User: How can an antibody grip a largely helical patch where greasy side chains sit beside charged ones, which are costly to bury without polar partners? The target is a KTSC domain-containing protein from Pseudomonadota.

Target: MDRQSVVSSNLAEVGYDPNLETLEVQFKSGGIYQYFNVPAFMYERLMSADSLGRFFNTEIKGHYPEAKV

Starting Fv: VH: EVQLVESGGGLVKPGGSLKLSCAASGFTVSSAFMSWVRQTPEKRLEWVAMIGPILGFTYYPDSVKGRFTISRDNAKNTLYLQMSSLRSEDTAMYYCARQNSLFYFDYWGQGTLVTVSS VL: DIQMTQSPASQSASLGESVTITCLASQTDEYYFAWYQQKPGKSPQLLIYAASNLMDGVPSRFSGSGSGTKFSFKISSLQAEDFVSYYCQQSVGYEITFGGGTKLEIK

A model of the two together, with the target as the first chain:
Amino acid sequence: MDRQSVVSSNLAEVGYDPNLETLEVQFKSGGIYQYFNVPAFMYERLMSADSLGRFFNTEIKGHYPEAKV
Amino acid sequence: EVQLVESGGGLVKPGGSLKLSCAASGFTVSSAFMSWVRQTPEKRLEWVAMIGPILGFTYYPDSVKGRFTISRDNAKNTLYLQMSSLRSEDTAMYYCARQNSLFYFDYWGQGTLVTVSS
Amino acid sequence: DIQMTQSPASQSASLGESVTITCLASQTDEYYFAWYQQKPGKSPQLLIYAASNLMDGVPSRFSGSGSGTKFSFKISSLQAEDFVSYYCQQSVGYEITFGGGTKLEIK
Repeated sequence: MDRQSVVSSNLAEVGYDPNLETLEVQFKSGGIYQYFNVPAFMYERLMSADSLGRFFNTEIKGHYPEAKV
Repeated sequence: EVQLVESGGGLVKPGGSLKLSCAASGFTVSSAFMSWVRQTPEKRLEWVAMIGPILGFTYYPDSVKGRFTISRDNAKNTLYLQMSSLRSEDTAMYYCARQNSLFYFDYWGQGTLVTVSS
Repeated sequence: DIQMTQSPASQSASLGESVTITCLASQTDEYYFAWYQQKPGKSPQLLIYAASNLMDGVPSRFSGSGSGTKFSFKISSLQAEDFVSYYCQQSVGYEITFGGGTKLEIK
């Protein structure tokens, strides 16, 4: 999945596919994970948040099915 | 300084259509969630449309879904609300509002009045 | 549809008193709660976000609290300029809902 670099202490890159409702995150620690059934408004909230890392940890991590890529 | 200025309100008969505009300054309209929120004569606040940043997906409550369309023109930095099949209960002051990623409305315009009456 | 019950609808009070406004939300476990002030002839202004955090420039006599389905907004030591209207807001998913409002009136 195409990803863009982000400014965050924890996240390196973020990508999203609105047709698959799938968020893909590359962490600065090196892991790449996909999060499924993520509605477009959640991606839009993440990318407009004051802290992407904090938003991700609070609103996305643990709230959606995930798989390591 | 963020400013939002609505226009296009007026008197319209039931079943009619009206397009509202919101000129934004001090920020890029496509960078934020933007909404239309109306205030009825009974002073109730009702959210009626939202457009997201980046992807520009649109969101509506069931009460206006299919009748109202939010859109934006990034070149003019302007938000729109196209209203059709208007009903008397759509009579309200319509505000353009900016919100953050947690959906709190941090900036509001002055409003434009829409009256739907025979 | 998300329902919000704000009470009271109106409240009379004297200068220097304290008042509490309550909102009951129809759903639990969402922490997207805010409080707005609206002066006559003006648009609403955000006072409190995330249930308890004051916006910059908001006097400390304003406070918010709550969790789950019950949220409270308190004004201590009422000033003349506080006798206006107040609204709560909840967001669940993409849906945004406001309380019915509370008008404070001076005795």

Expert: Every structure and binding effect here is computed, not measured. Numbering is sequential along each chain. Binder residues are marked heavy or light, and the rest are the target's. Each trial edits the template, the best design so far.

User: Heavy A32 has no stable contact, and light G93 grazes F41. Is the interaction likely to be reinforced by heavy A32Y/light G93T?

Expert: No, it is predicted to stay much as it is, so the template stands. Light T93 rests against F41, while heavy Y59 loses its hydrogen bond to that residue's backbone, perhaps an even trade.

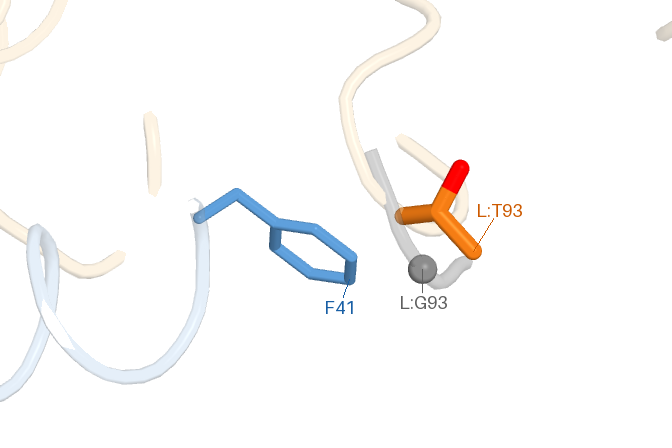
Light G93T beside F41, with the old side chain gray, the new one orange and the target blue. Dashes in these pictures mark polar contacts in a single prediction; some don't hold up in repeat predictions, and the text doesn't count them.

User: Heavy F33 lies against E44 and R45. Heavy Y59 touches F41 and hydrogen-bonds to its backbone and to E44. Is heavy F33Y/Y59D deleterious to binding?

Expert: Yes, severely so in the prediction, and no reliable pose emerges. Aspartate may repel E44, but either edit could be responsible.

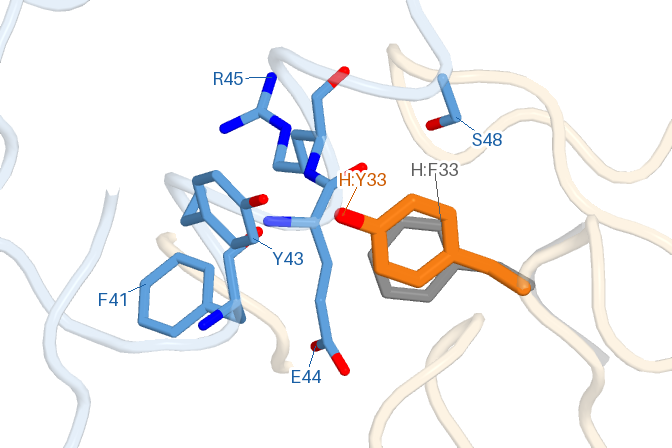
Heavy F33Y laid onto the template's pose, near F41, E44 and R45.

User: Heavy I54 touches M47, and heavy F103 touches R45. Is heavy I54Q/F103W worth it?

Expert: Probably not; binding is predicted to fall sharply. The pose is uncertain, though glutamine may suit the greasy M47 poorly, and tryptophan may crowd R45.

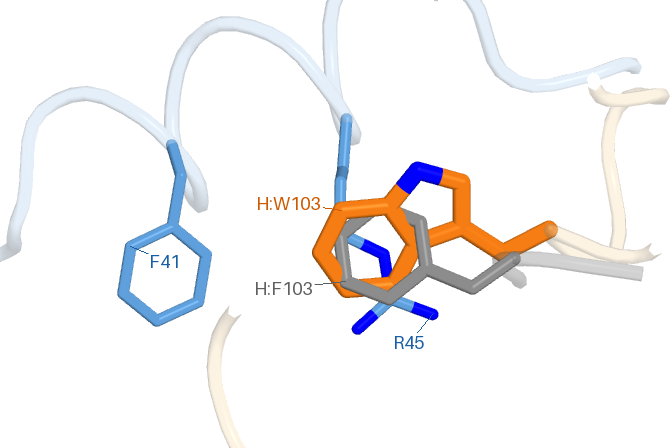
Heavy F103W with F41 and R45.

User: Light Y32 leans on R45 and hydrogen-bonds to it and E59. How does light Y32W affect the thermodynamic favourability of binding?

Expert: It is computed to be about the same, and the template keeps tyrosine. Tryptophan only brushes R45 and E59, suggesting that those hydrogen bonds are dispensable when a ring remains.

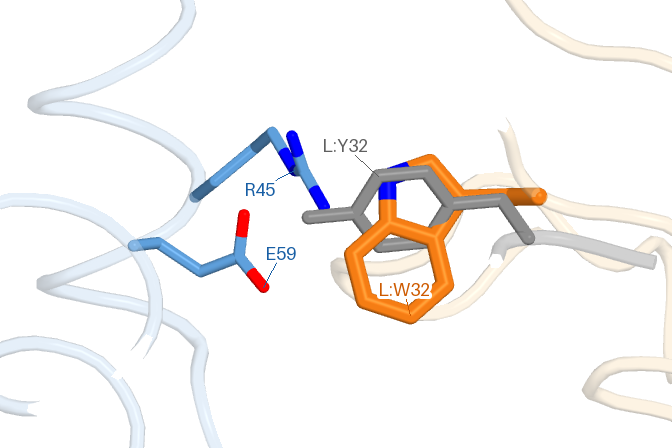
Light Y32W with R45 and E59.

User: Heavy F57 covers P18 and A40 and makes a backbone hydrogen bond to E44. Would heavy F57A hurt the binder's grip?

Expert: No, predicted binding holds steady, leaving the template unchanged. Alanine just grazes E44, which gains a backbone hydrogen bond from heavy L55 and loses its bond with heavy Y59. The ring apparently adds little.

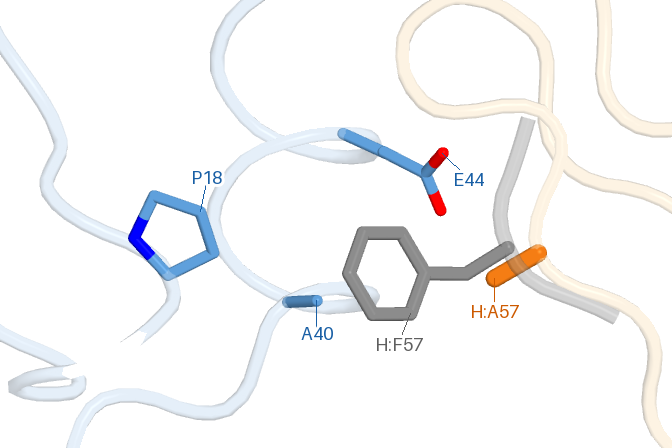
Heavy F57A with P18, A40 and E44.

User: Heavy Y59 engages both F41 and E44. Is heavy Y59H alone likely to reinforce the interaction?

Expert: No, it is predicted to undermine it badly, leaving no dependable pose. The smaller, more polar ring may fit poorly against F41.

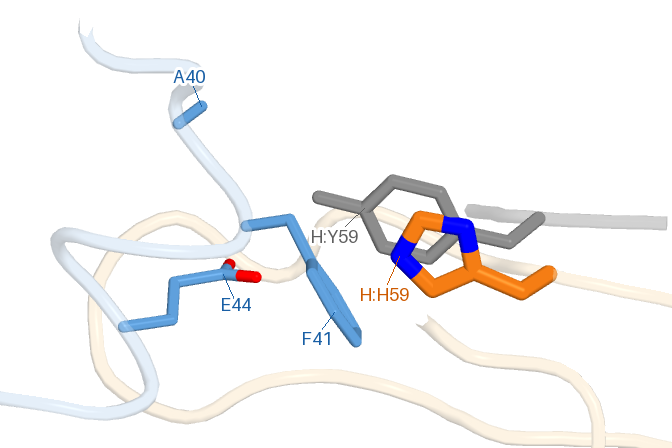
Heavy Y59H with A40, F41 and E44.

User: Heavy F33 meets E44 and R45, while light Y32 bridges R45 and E59. Is heavy F33Y/light Y32R deleterious?

Expert: Yes, a large loss is predicted, with the binder's placement unresolved. Arginine could repel R45. Heavy F33Y has now appeared in two poor variants, but never alone, so its role is unclear.

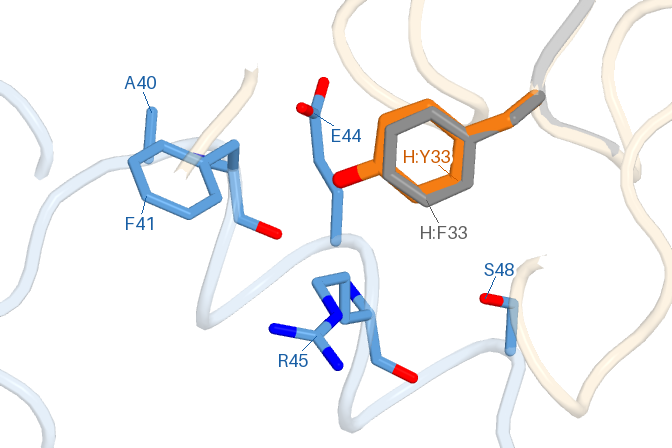
Heavy F33Y overlaid on the template's pose, near E44, R45 and S48.

User: Heavy Y59 contacts F41 and E44. Heavy S101 touches R45 and A49, with a backbone hydrogen bond to R45. I'm thinking about heavy Y59M/S101E. Worth it?

Expert: Probably not; binding is predicted to fall. There is no trustworthy pose to read, though losing the tyrosine beside F41 is a plausible cause.

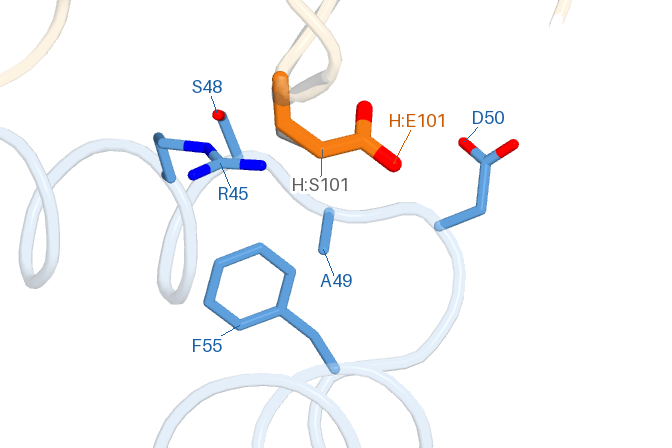
Heavy S101E with R45, A49 and D50.

User: Heavy I54 sits on M47, and light Y32 bonds to R45 and E59. How does heavy I54W/light Y32D affect the favourability of binding?

Expert: It goes down steeply in the prediction, and no clear pose remains. Tryptophan may be too bulky, or aspartate may be repelled by E59.

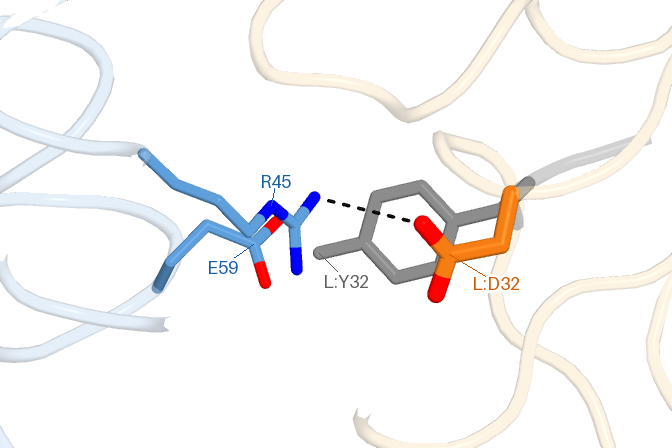
Light Y32D with R45 and E59.

User: Heavy S101 meets R45 and A49, while heavy Y104 makes no lasting contact. Would heavy S101Y/Y104F hurt the grip?

Expert: No, it is predicted to improve it, and both edits enter the template. In CDR-H3, heavy Y101 keeps the backbone bond to R45 and spreads across R45, S48, A49, D50 and F55. Heavy F104 still has no steady partner. The wider coverage probably helps, although neither edit is tested alone.

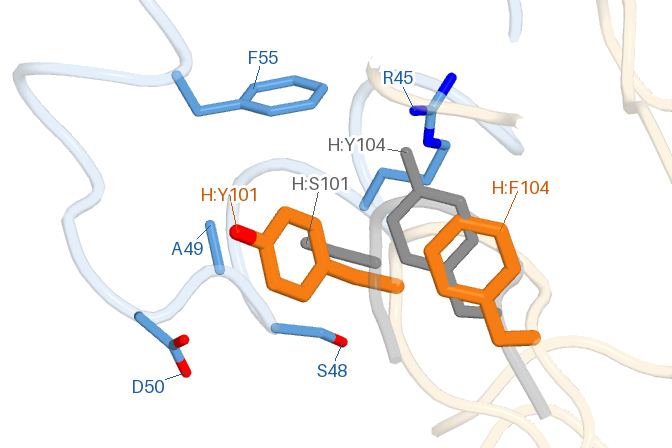
Heavy S101Y/Y104F with R45, S48, A49, D50 and F55.

User: Heavy G52, in CDR-H2, scarcely reaches E44. Is heavy G52L likely to reinforce the interaction?

Expert: Yes, stronger binding is predicted, and the edit joins the template. Leucine nestles against A40, F41 and E44. The backbones of heavy I54 and L55 gain hydrogen bonds to E44, while heavy Y59 loses its own. Leucine seems to fill a gap and settle the loop around the acid.

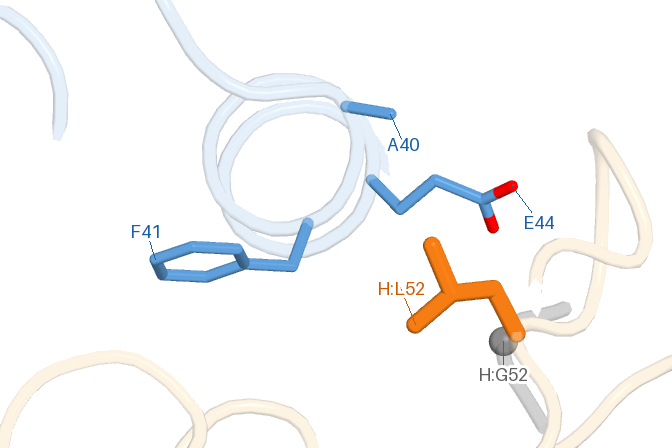
Heavy G52L with A40, F41 and E44.

User: Heavy L55 touches Y16, A40, Y43 and E44, and heavy Y101 covers R45, S48, A49 and F55. Is heavy L55E/Y101A deleterious?

Expert: Yes, predicted binding is far weaker, with no convincing pose. Placing an acid near E44 and stripping away a broad ring could each be costly.

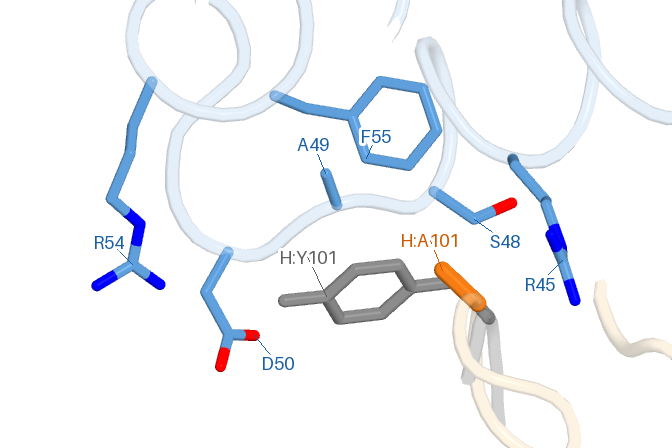
Heavy Y101A with R45, S48, A49 and F55.

User: Heavy P53 rests on E44, and light Y32 still holds R45 and E59. Is heavy P53I/light Y32E worthwhile?

Expert: Probably not; weaker binding is expected. Heavy I53 gains a backbone hydrogen bond to E44, heavy F33 reaches S48 and heavy I54 reaches Y43. However, light E32 sits near E59, and their repulsion may outweigh those gains.

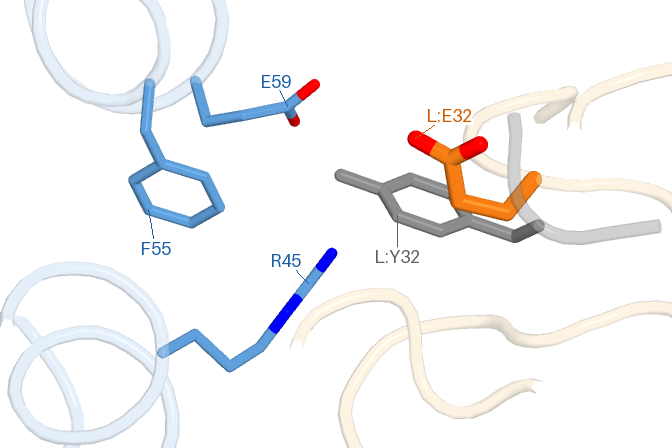
Light Y32E with R45, F55 and E59.

User: Heavy P53 contacts E44, while light V92 has no regular partner. What does heavy P53K/light V92L do to the favourability of binding?

Expert: It is predicted to go up, and the template takes both edits. Heavy K53 hydrogen-bonds to S48 and, through its backbone, to E44, plausibly using the amide hydrogen that proline lacks. The light L92 backbone bonds to R45. Light Y31 now meets F55 and E59, and heavy F33 trades R45 for S48. Either edit could supply the gain.

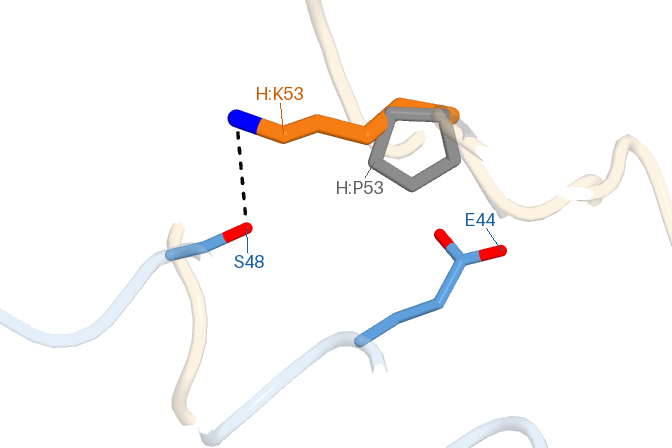
Heavy P53K with E44 and S48.

User: Heavy Y59 now simply lies against F41. Would heavy Y59F hurt the grip?

Expert: Yes, it is predicted to weaken it greatly. Phenylalanine hardly reaches F41, and light S91 and L92 lose their backbone bonds to R45, although heavy I54 gains contact with Y43. The local contacts don't explain why one hydroxyl matters so much.

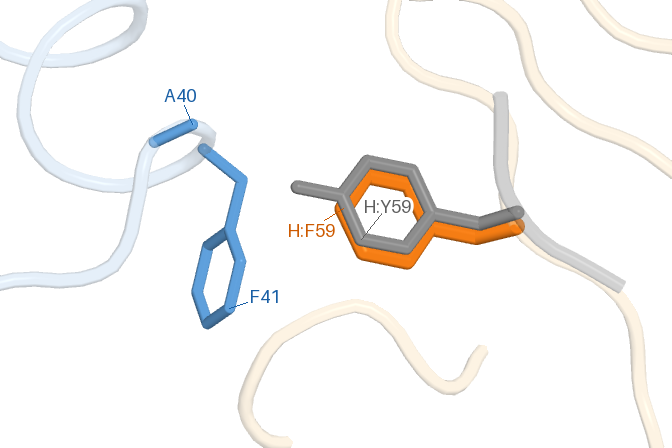
Heavy Y59F with A40 and F41.

User: Light S91 hydrogen-bonds to R45 through its backbone. Is light S91Q likely to reinforce the interaction?

Expert: No, it is expected to undermine it severely. Glutamine bonds to R45 through its side chain, but the backbone bonds from light 91 and 92 disappear, and light Y31 leaves F55. The longer side chain may displace R45 from CDR-L3.

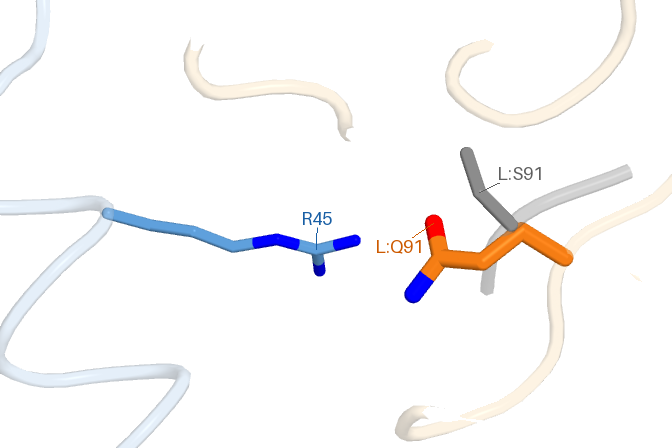
Light S91Q with R45.

User: Which design comes out best?

Expert: The one carrying heavy G52L/P53K/S101Y/Y104F and light V92L. It is predicted to bind far better than the start, with a confidently modelled interface.

Its sequence: VH: EVQLVESGGGLVKPGGSLKLSCAASGFTVSSAFMSWVRQTPEKRLEWVAMILKILGFTYYPDSVKGRFTISRDNAKNTLYLQMSSLRSEDTAMYYCARQNYLFFFDYWGQGTLVTVSS VL: DIQMTQSPASQSASLGESVTITCLASQTDEYYFAWYQQKPGKSPQLLIYAASNLMDGVPSRFSGSGSGTKFSFKISSLQAEDFVSYYCQQSLGYEITFGGGTKLEIK

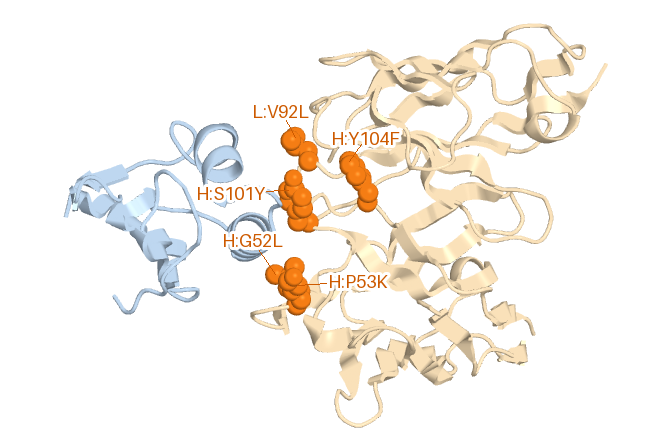
The whole final complex, with the target pale blue, the binder pale orange and the changed side chains as orange spheres.

User: What does this target want from a binder?

Expert: The predictions favour backbone hydrogen bonds to two charged helix residues: heavy K53, I54 and L55 hold E44, while heavy Y101 and light S91 and L92 hold R45. Around these, they favour nonpolar and aromatic cover, with leucine at heavy 52 over A40 and F41, tyrosine specifically at heavy 59 against F41, and probably a broad ring at heavy 101 reaching F55. Light 91 does better as a small serine, whereas heavy 57 tolerates alanine and light 32 accepts tryptophan.

They argue against replacing heavy Y59 or putting glutamine at light 91. Charges at light 32 or heavy 55, and replacements of heavy F33, I54 or F103, also look risky, though that evidence comes only from paired edits.